Sequence changes in a minibinder against ribosomal protein bS20

The target was the bacterial small ribosomal subunit protein bS20.

Target sequence: MANKKSAIKAIKQSKKRRLRNKSTESRIKTFRKKVWLAIENGDKEAAEKNLFITIKEMDKAVSKGIWNRNEAARKKSRLMKRFNSKFLLGEESKNSTQQIEA

Starting binder: MKFLRSLAREARSVPEILDVVESFFDYLELFYVPGGPDEEEIKALAAEMRRILLAKYRARGGKPKSPREERAIRRGLRRLKEAAQ

Here is the predicted structure of the unmutated complex.
């Protein structure tokens, strides 16, 4: 009798965790998409805004045990590197090589 | 997709090459839908990125520095080949 009640409780808790995890993952995916699209469009302000939100949501997911900490760290690092590659390094190079315009 | 091509062309070191492979799969996770409108373009991107990154790896002098580096590169390039199919 006790084993059946424990098993039923475990099933209910597992289902609740799965629904919450799916919602959290979907939300993070939405913001990650927004960062990628802003980078593609060259919209630095939108990319920076959505990058900040994405990092915050990923940190929350790790805190809740939804995501592996090391996987989240790798994804954050890559996303930040992609942002910096698009918006920061190129601008420094352009200033150094400015030419007379025709 | 233009951004990923640019990353592949700029990669120089083995860590950079591997990071670009992982960036492609981040993009795939976000945007790939089986049978979706961009499926063929994403497959073409995977094939193109594999070509570029393999050429970059070979241009470094061609030999892996360790068995682990060799396995990582071979695995990454195989993942791109499979994604192109």
């Amino acid at each position: 009798m006790a084993n059946k009640k424990s098993a039923i409780k475990a099933i209910k808790q597992s289902k609740k965790r799965r629904l919450r995890n799916k919602s959290t993952e979907s939300r993070i995916k939405t913001f990650r998409k927004k960062v990628w699209l802003a980078i593609e469009n060259g919209d630095k302000e939108a990319a920076e805004k959505n990058l900040f939100i994405t990092i915050k949501e990923m940190d929350k997911a790790v805190s809740k045990g939804i995501w592996n900490r090391n996987e989240a760290a790798r994804k954050k690092s890559r996303l930040m590197k992609r942002f910096n590659s698009k918006f920061l390094l190129g601008e420094e190079s352009k200033n150094s090589t400015q030419q007379i315009e025709a | 997709m233009k951004f990923l091509r640019s990353l592949a062309r700029e990669a120089r070191s083995v860590p950079e090459i591997l990071d670009v492979v992982e960036s492609f799969f981040d993009y795939l996770e976000l945007f790939y839908v089986p049978g979706g409108p961009d499926e063929e373009e994403i497959k073409a991107l995977a094939a193109e990125m594999r070509r570029i990154l393999l050429a970059k790896y070979r241009a470094r002098g061609g030999k892996p520095k360790s068995p682990r580096e060799e396995r990582a590169i071979r695995r990454g390039l195989r993942r791109l080949k499979e994604a192109a199919q």

All structures were computed, and each change was judged from how its predicted interface was rated, so nothing here was measured.

The first mutant combined E40A and A83V and gave a predicted gain over the starting binder. Neither position, in helices 3 and 4 respectively, had a stable contact with the target before or after, so the contacts did not explain the result. This mutant became the current lead.

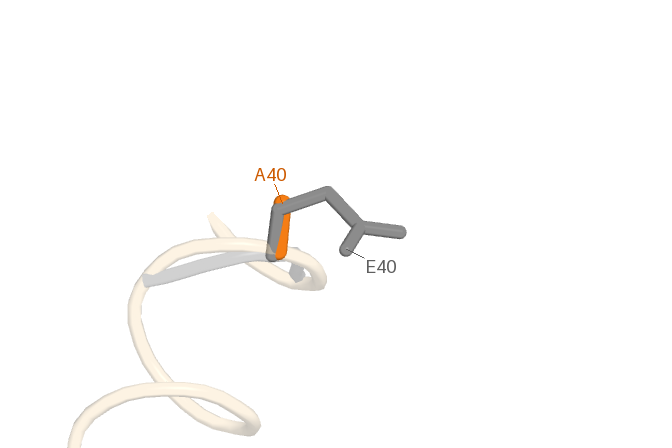
E40A, with the old side chain in gray and the new one in orange; target residues, blue in the close-ups, are too distant to appear here. Here and below, any dashes link polar atoms that lie close in one sampled model; the text goes by what most predictions agree on, which may be fewer bonds.

Pairing F3A with F31Y produced a large predicted loss. The binder's Phe3, in helix 1, had rested against the target's Trp36, Ile39, Arg82 and Lys86, while Phe31, in helix 2, had covered the target's Lys33, Trp36 and Leu37. The mutant could not be placed reliably on the target. Either removing one ring or adding a hydroxyl to the other could have upset this hydrophobic packing.

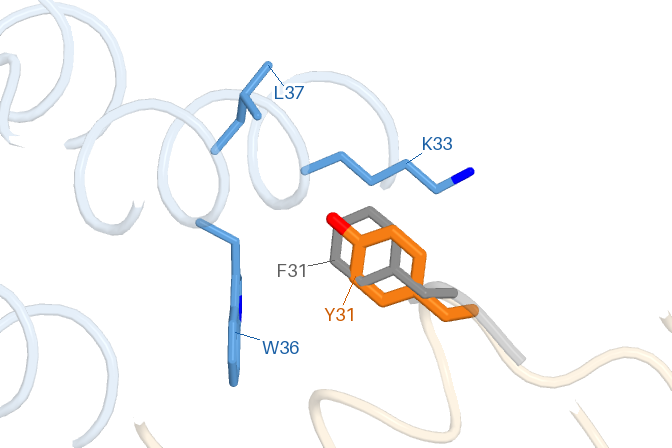
F31Y beside the target's Lys33, Trp36 and Leu37.

D19E and E29Q, both in helix 2, brought a large predicted loss. Binder position 19 switched its salt bridge from the target's Lys81 to Arg78. Glu29 had formed salt bridges with the target's Arg32 and Lys75, whereas glutamine made a hydrogen bond to Arg32 and a backbone hydrogen bond to the target's Lys29. Giving up a negative charge on this basic surface was a plausible cause, though neither change was tested alone.

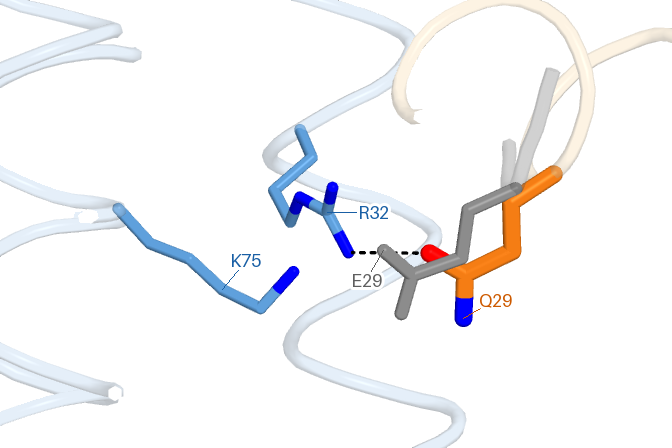
E29Q with the target's Arg32 and Lys75.

With D26E and L30F, the predicted loss was steep. In helix 2, Asp26 had paired with the target's Arg32, Lys75 and Arg78, but the longer glutamate held only the arginines. Phe30 kept leucine's contacts with the target's Lys29, Arg32 and Lys33 and also reached Trp36. Elsewhere on the binder, Glu29 lost its bridge to Lys75 and Asp19 gained one to Arg78. The bigger side chains may have distorted a closely fitted charge network.

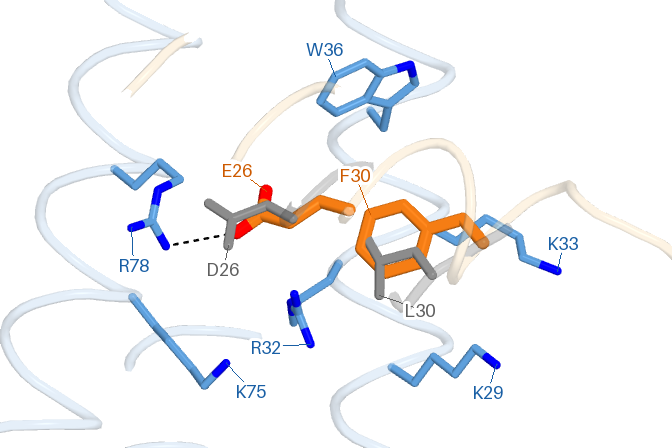
L30F and D26E among the target's Lys29, Arg32, Lys33, Trp36, Lys75 and Arg78.

D26V alone caused a large predicted loss, and the model found no convincing placement for the binder. Valine has no charge with which to replace aspartate's salt bridges, which suggested that the acid at this position was an anchor.

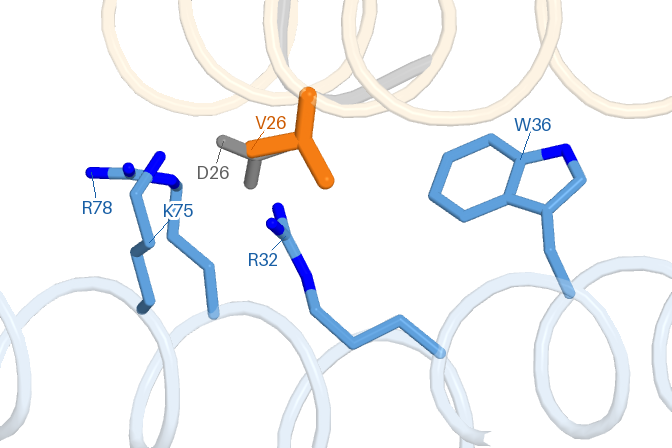
D26V overlaid on the current lead's pose, near the target's Arg32, Trp36, Lys75 and Arg78.

D19L with D26Y also came out as a large predicted loss. Both changes removed acids that had formed salt bridges, Asp19's being with the target's Lys81, and the binding geometry became uncertain. Given the valine result, losing Asp26 may have been enough, so the effect of Leu19 remained unknown.

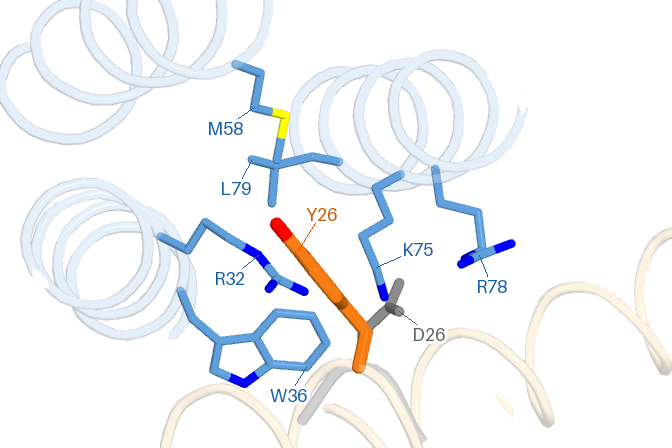
D26Y overlaid on the current lead's pose, with the target's Arg32, Trp36, Met58, Lys75, Arg78 and Leu79.

The single change L30N led to a heavy predicted loss. Asparagine still touched the target's Arg32 and Lys33 but no longer reached Lys29. Lysine and arginine carry their charges on long hydrocarbon stems, and leucine probably covered these better than a small polar amide could.

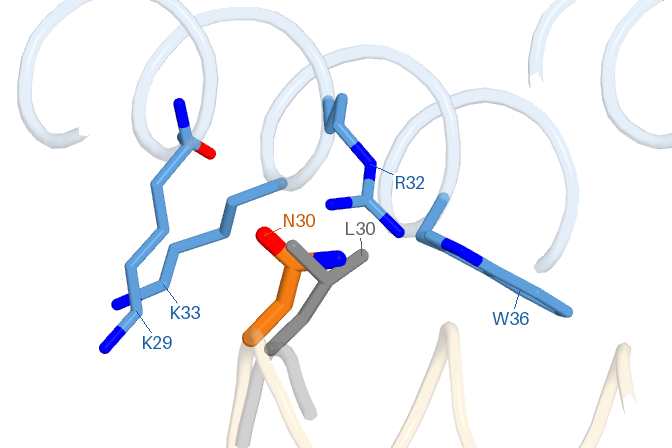
L30N next to the target's Lys29, Arg32, Lys33 and Trp36.

For E22K, in helix 2, the outcome was a large predicted loss. Glu22 had lain against the target's Arg78 without a salt bridge, and the lysine mutant had no dependable bound arrangement. Repulsion between the new positive charge and the target's basic residues was the likely reason.

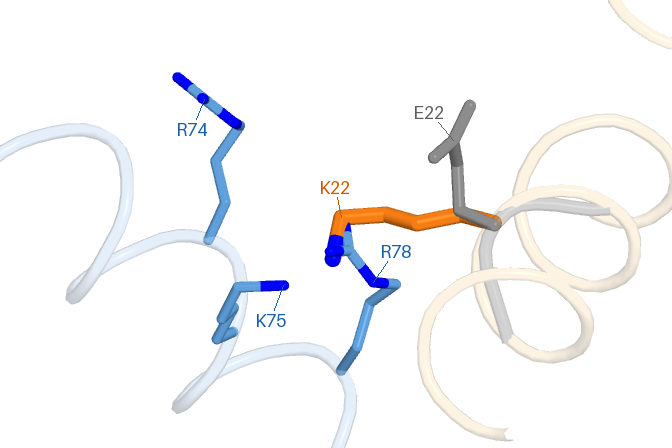
E22K overlaid on the current lead's pose, by the target's Arg74, Lys75 and Arg78.

L28A yielded a predicted gain. Although it lay in helix 2, position 28 made no lasting target contact as either residue. The binder's Phe3 picked up a backbone hydrogen bond to the target's Glu40, while Asp26 lost its bridge to the target's Arg32. The binder may have settled a little differently, but these shifts offered no clear explanation. L28A joined E40A and A83V in the current lead.

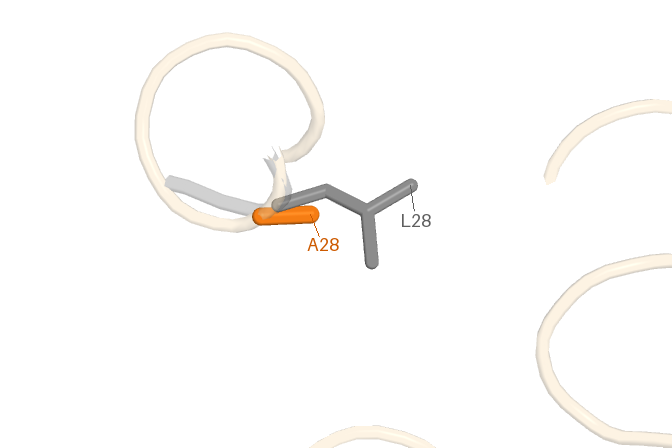
L28A, with no target residue near enough to draw.

F31M together with R79A gave a predicted loss. Methionine kept the contact with the target's Lys33 but gave up Trp36 and Leu37, although the binder's Met1 now touched Trp36. Binder position 79, in helix 4, had no persistent contact either way. The missing ring was therefore the likelier cause, though an indirect effect of R79A remained possible.

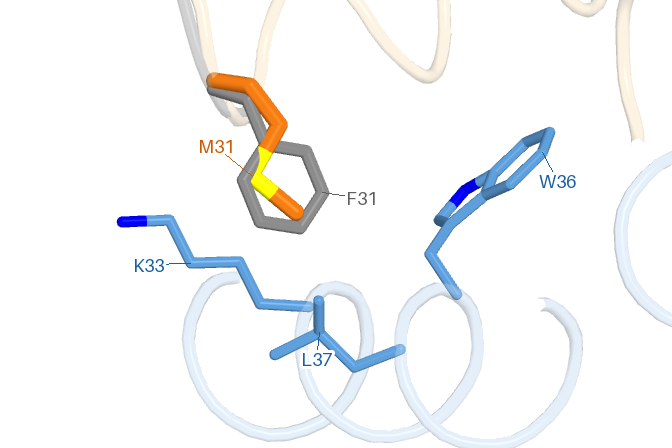
F31M with the target's Lys33, Trp36 and Leu37.

Combining F3L and P15A resulted in a predicted gain. Leu3 kept phenylalanine's contacts with the target's Arg82 and Lys86 and added Ser85, while leaving Trp36, Ile39 and Glu40. The binder's Leu7 also reached Ser85, its Ser23 lay against Arg82 and hydrogen-bonded to it, and its Leu30 lost a contact with Trp36. Position 15 stayed off the interface, though alanine might have altered the start of helix 2. Neither change could be credited alone, and both were carried into the current lead.

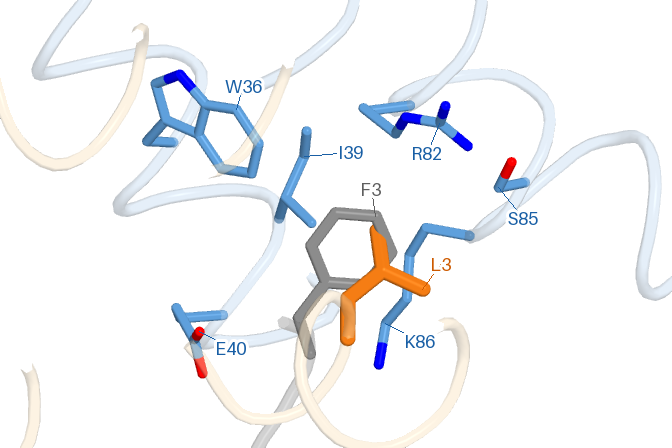
F3L among the target's Trp36, Ile39, Glu40, Arg82, Ser85 and Lys86.

S23A plus E29I showed a large predicted loss, with no trustworthy model of the complex. Alanine lacked the hydroxyl that Ser23 could offer the target's Arg82, and isoleucine could not reproduce Glu29's bridges to the target's Arg32 and Lys75. Either or both of these missing polar interactions in helix 2 could have been responsible.

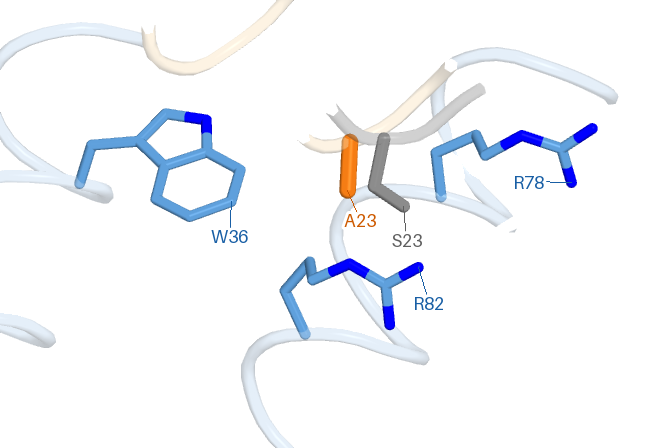
S23A near the target's Trp36, Arg78 and Arg82.

L7Q, in helix 1, carried a large predicted loss. Leucine had nestled against the target's Arg82 and Ser85, whereas glutamine only hydrogen-bonded to Arg82. The binder's Asp19 and Ser23 lost their polar bonds to that arginine, and its Leu3 left Ser85. New packing by Leu4 and Leu30 did not make up for this. Glutamine may have drawn Arg82 away from better partners.

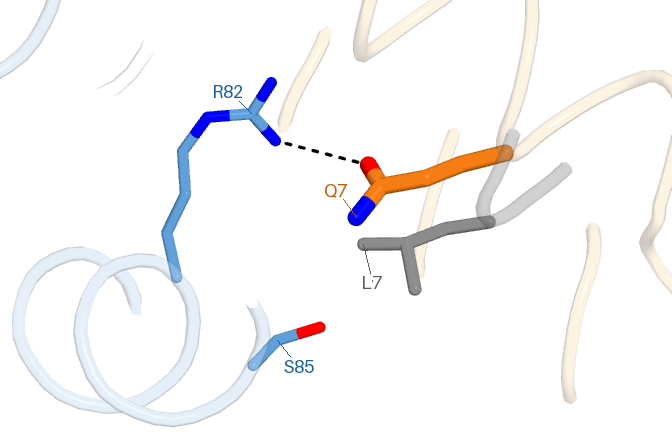
L7Q beside the target's Arg82 and Ser85.

Making S23D and L30V together caused a sharp predicted loss. Asp23 formed salt bridges with the target's Arg78 and Arg82, and the binder's Asp19 and Glu22 gained bridges too. However, the shorter Val30 missed the target's Lys33, and Leu3 came away from the target's Arg82, Ser85 and Lys86. The extra charge pairs apparently could not replace the lost packing.

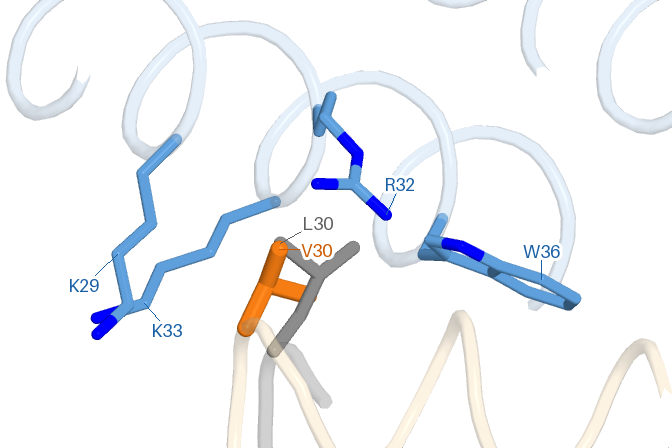
L30V with the target's Lys29, Arg32, Lys33 and Trp36.

L4E, in helix 1, registered a large predicted loss. Glutamate still lay against the target's Trp36 and added a salt bridge to Arg82, and the binder's Leu30 regained Trp36. But Leu7 lost the target's Arg82 and Ser85, and Leu3 lost the target's Lys86. Again, a new salt bridge seemed to come at the expense of helix 1 packing.

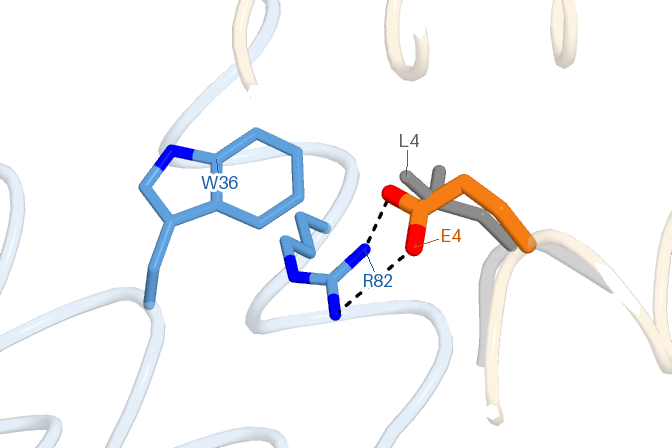
L4E by the target's Trp36 and Arg82.

L4I left the prediction essentially unchanged. Isoleucine met the target's Trp36 as leucine had, suggesting that hydrophobic character mattered more here than exact shape. The current lead kept Leu4.

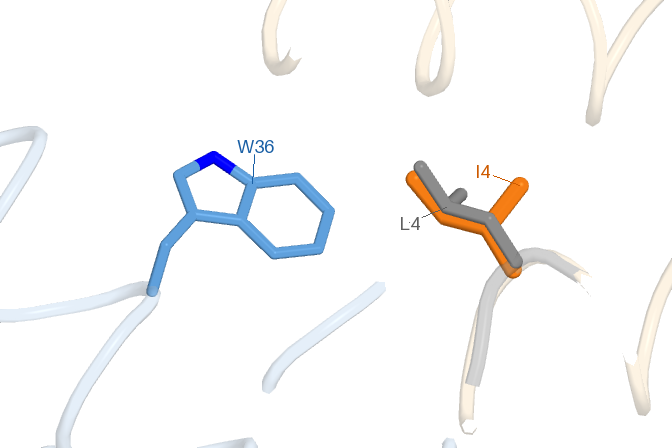
L4I next to the target's Trp36.

F31G came back as a predicted loss. Glycine retained none of the ring's contacts with the target's Lys33, Trp36 and Leu37. The binder's Tyr32 and Val33 picked up Lys33, and Asp26 made a backbone hydrogen bond to the target's Arg32, but these apparently did not replace the aromatic packing.

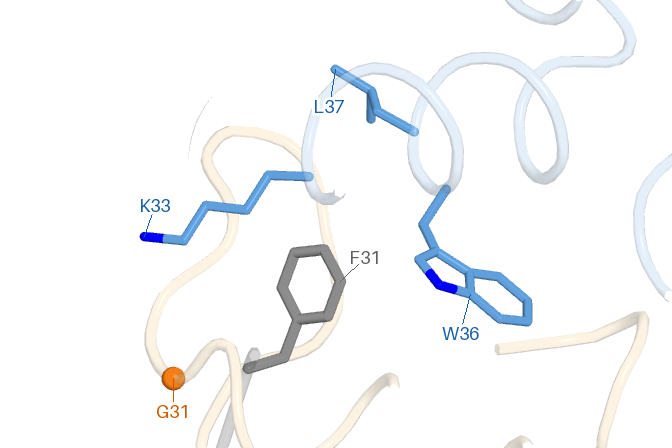
F31G with the target's Lys33, Trp36 and Leu37.

The best design overall carried F3L, P15A, L28A, E40A and A83V. It showed a large predicted gain over the start and had a confidently modelled interface.

Final binder: MKLLRSLAREARSVAEILDVVESFFDYAELFYVPGGPDEAEIKALAAEMRRILLAKYRARGGKPKSPREERAIRRGLRRLKEVAQ

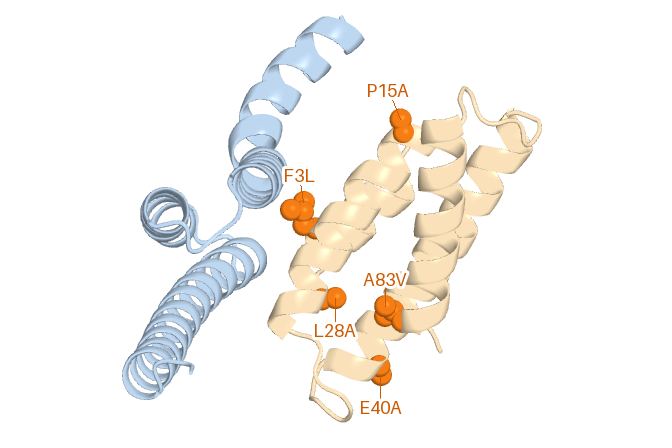
The final complex, with the target in pale blue, the binder in pale orange and side chains that differ from the start as orange spheres.

Against this target, the predictions favored an acidic helix supported by hydrophobic packing. On the binder's helix 2, that meant Asp26 facing the target's Lys75 and Arg78, and Glu22 beside Arg78. Asp19, Ser23 and Glu29 completed the polar network, although these were only changed in double mutants. The preferred nonpolar residues were Leu30 on the stems of the target's Lys29, Arg32 and Lys33, Phe31 on its Trp36 and Leu37, leucine or isoleucine at position 4 on Trp36, and Leu3 and Leu7 around the target's Arg82 and Ser85.

The predictions disfavored removing or reversing the interface's negative charges, putting polar side chains at binder positions 4, 7 or 30, and dropping the ring at 31. Extra salt bridges brought no predicted gain when helix 1 packing was lost along with them.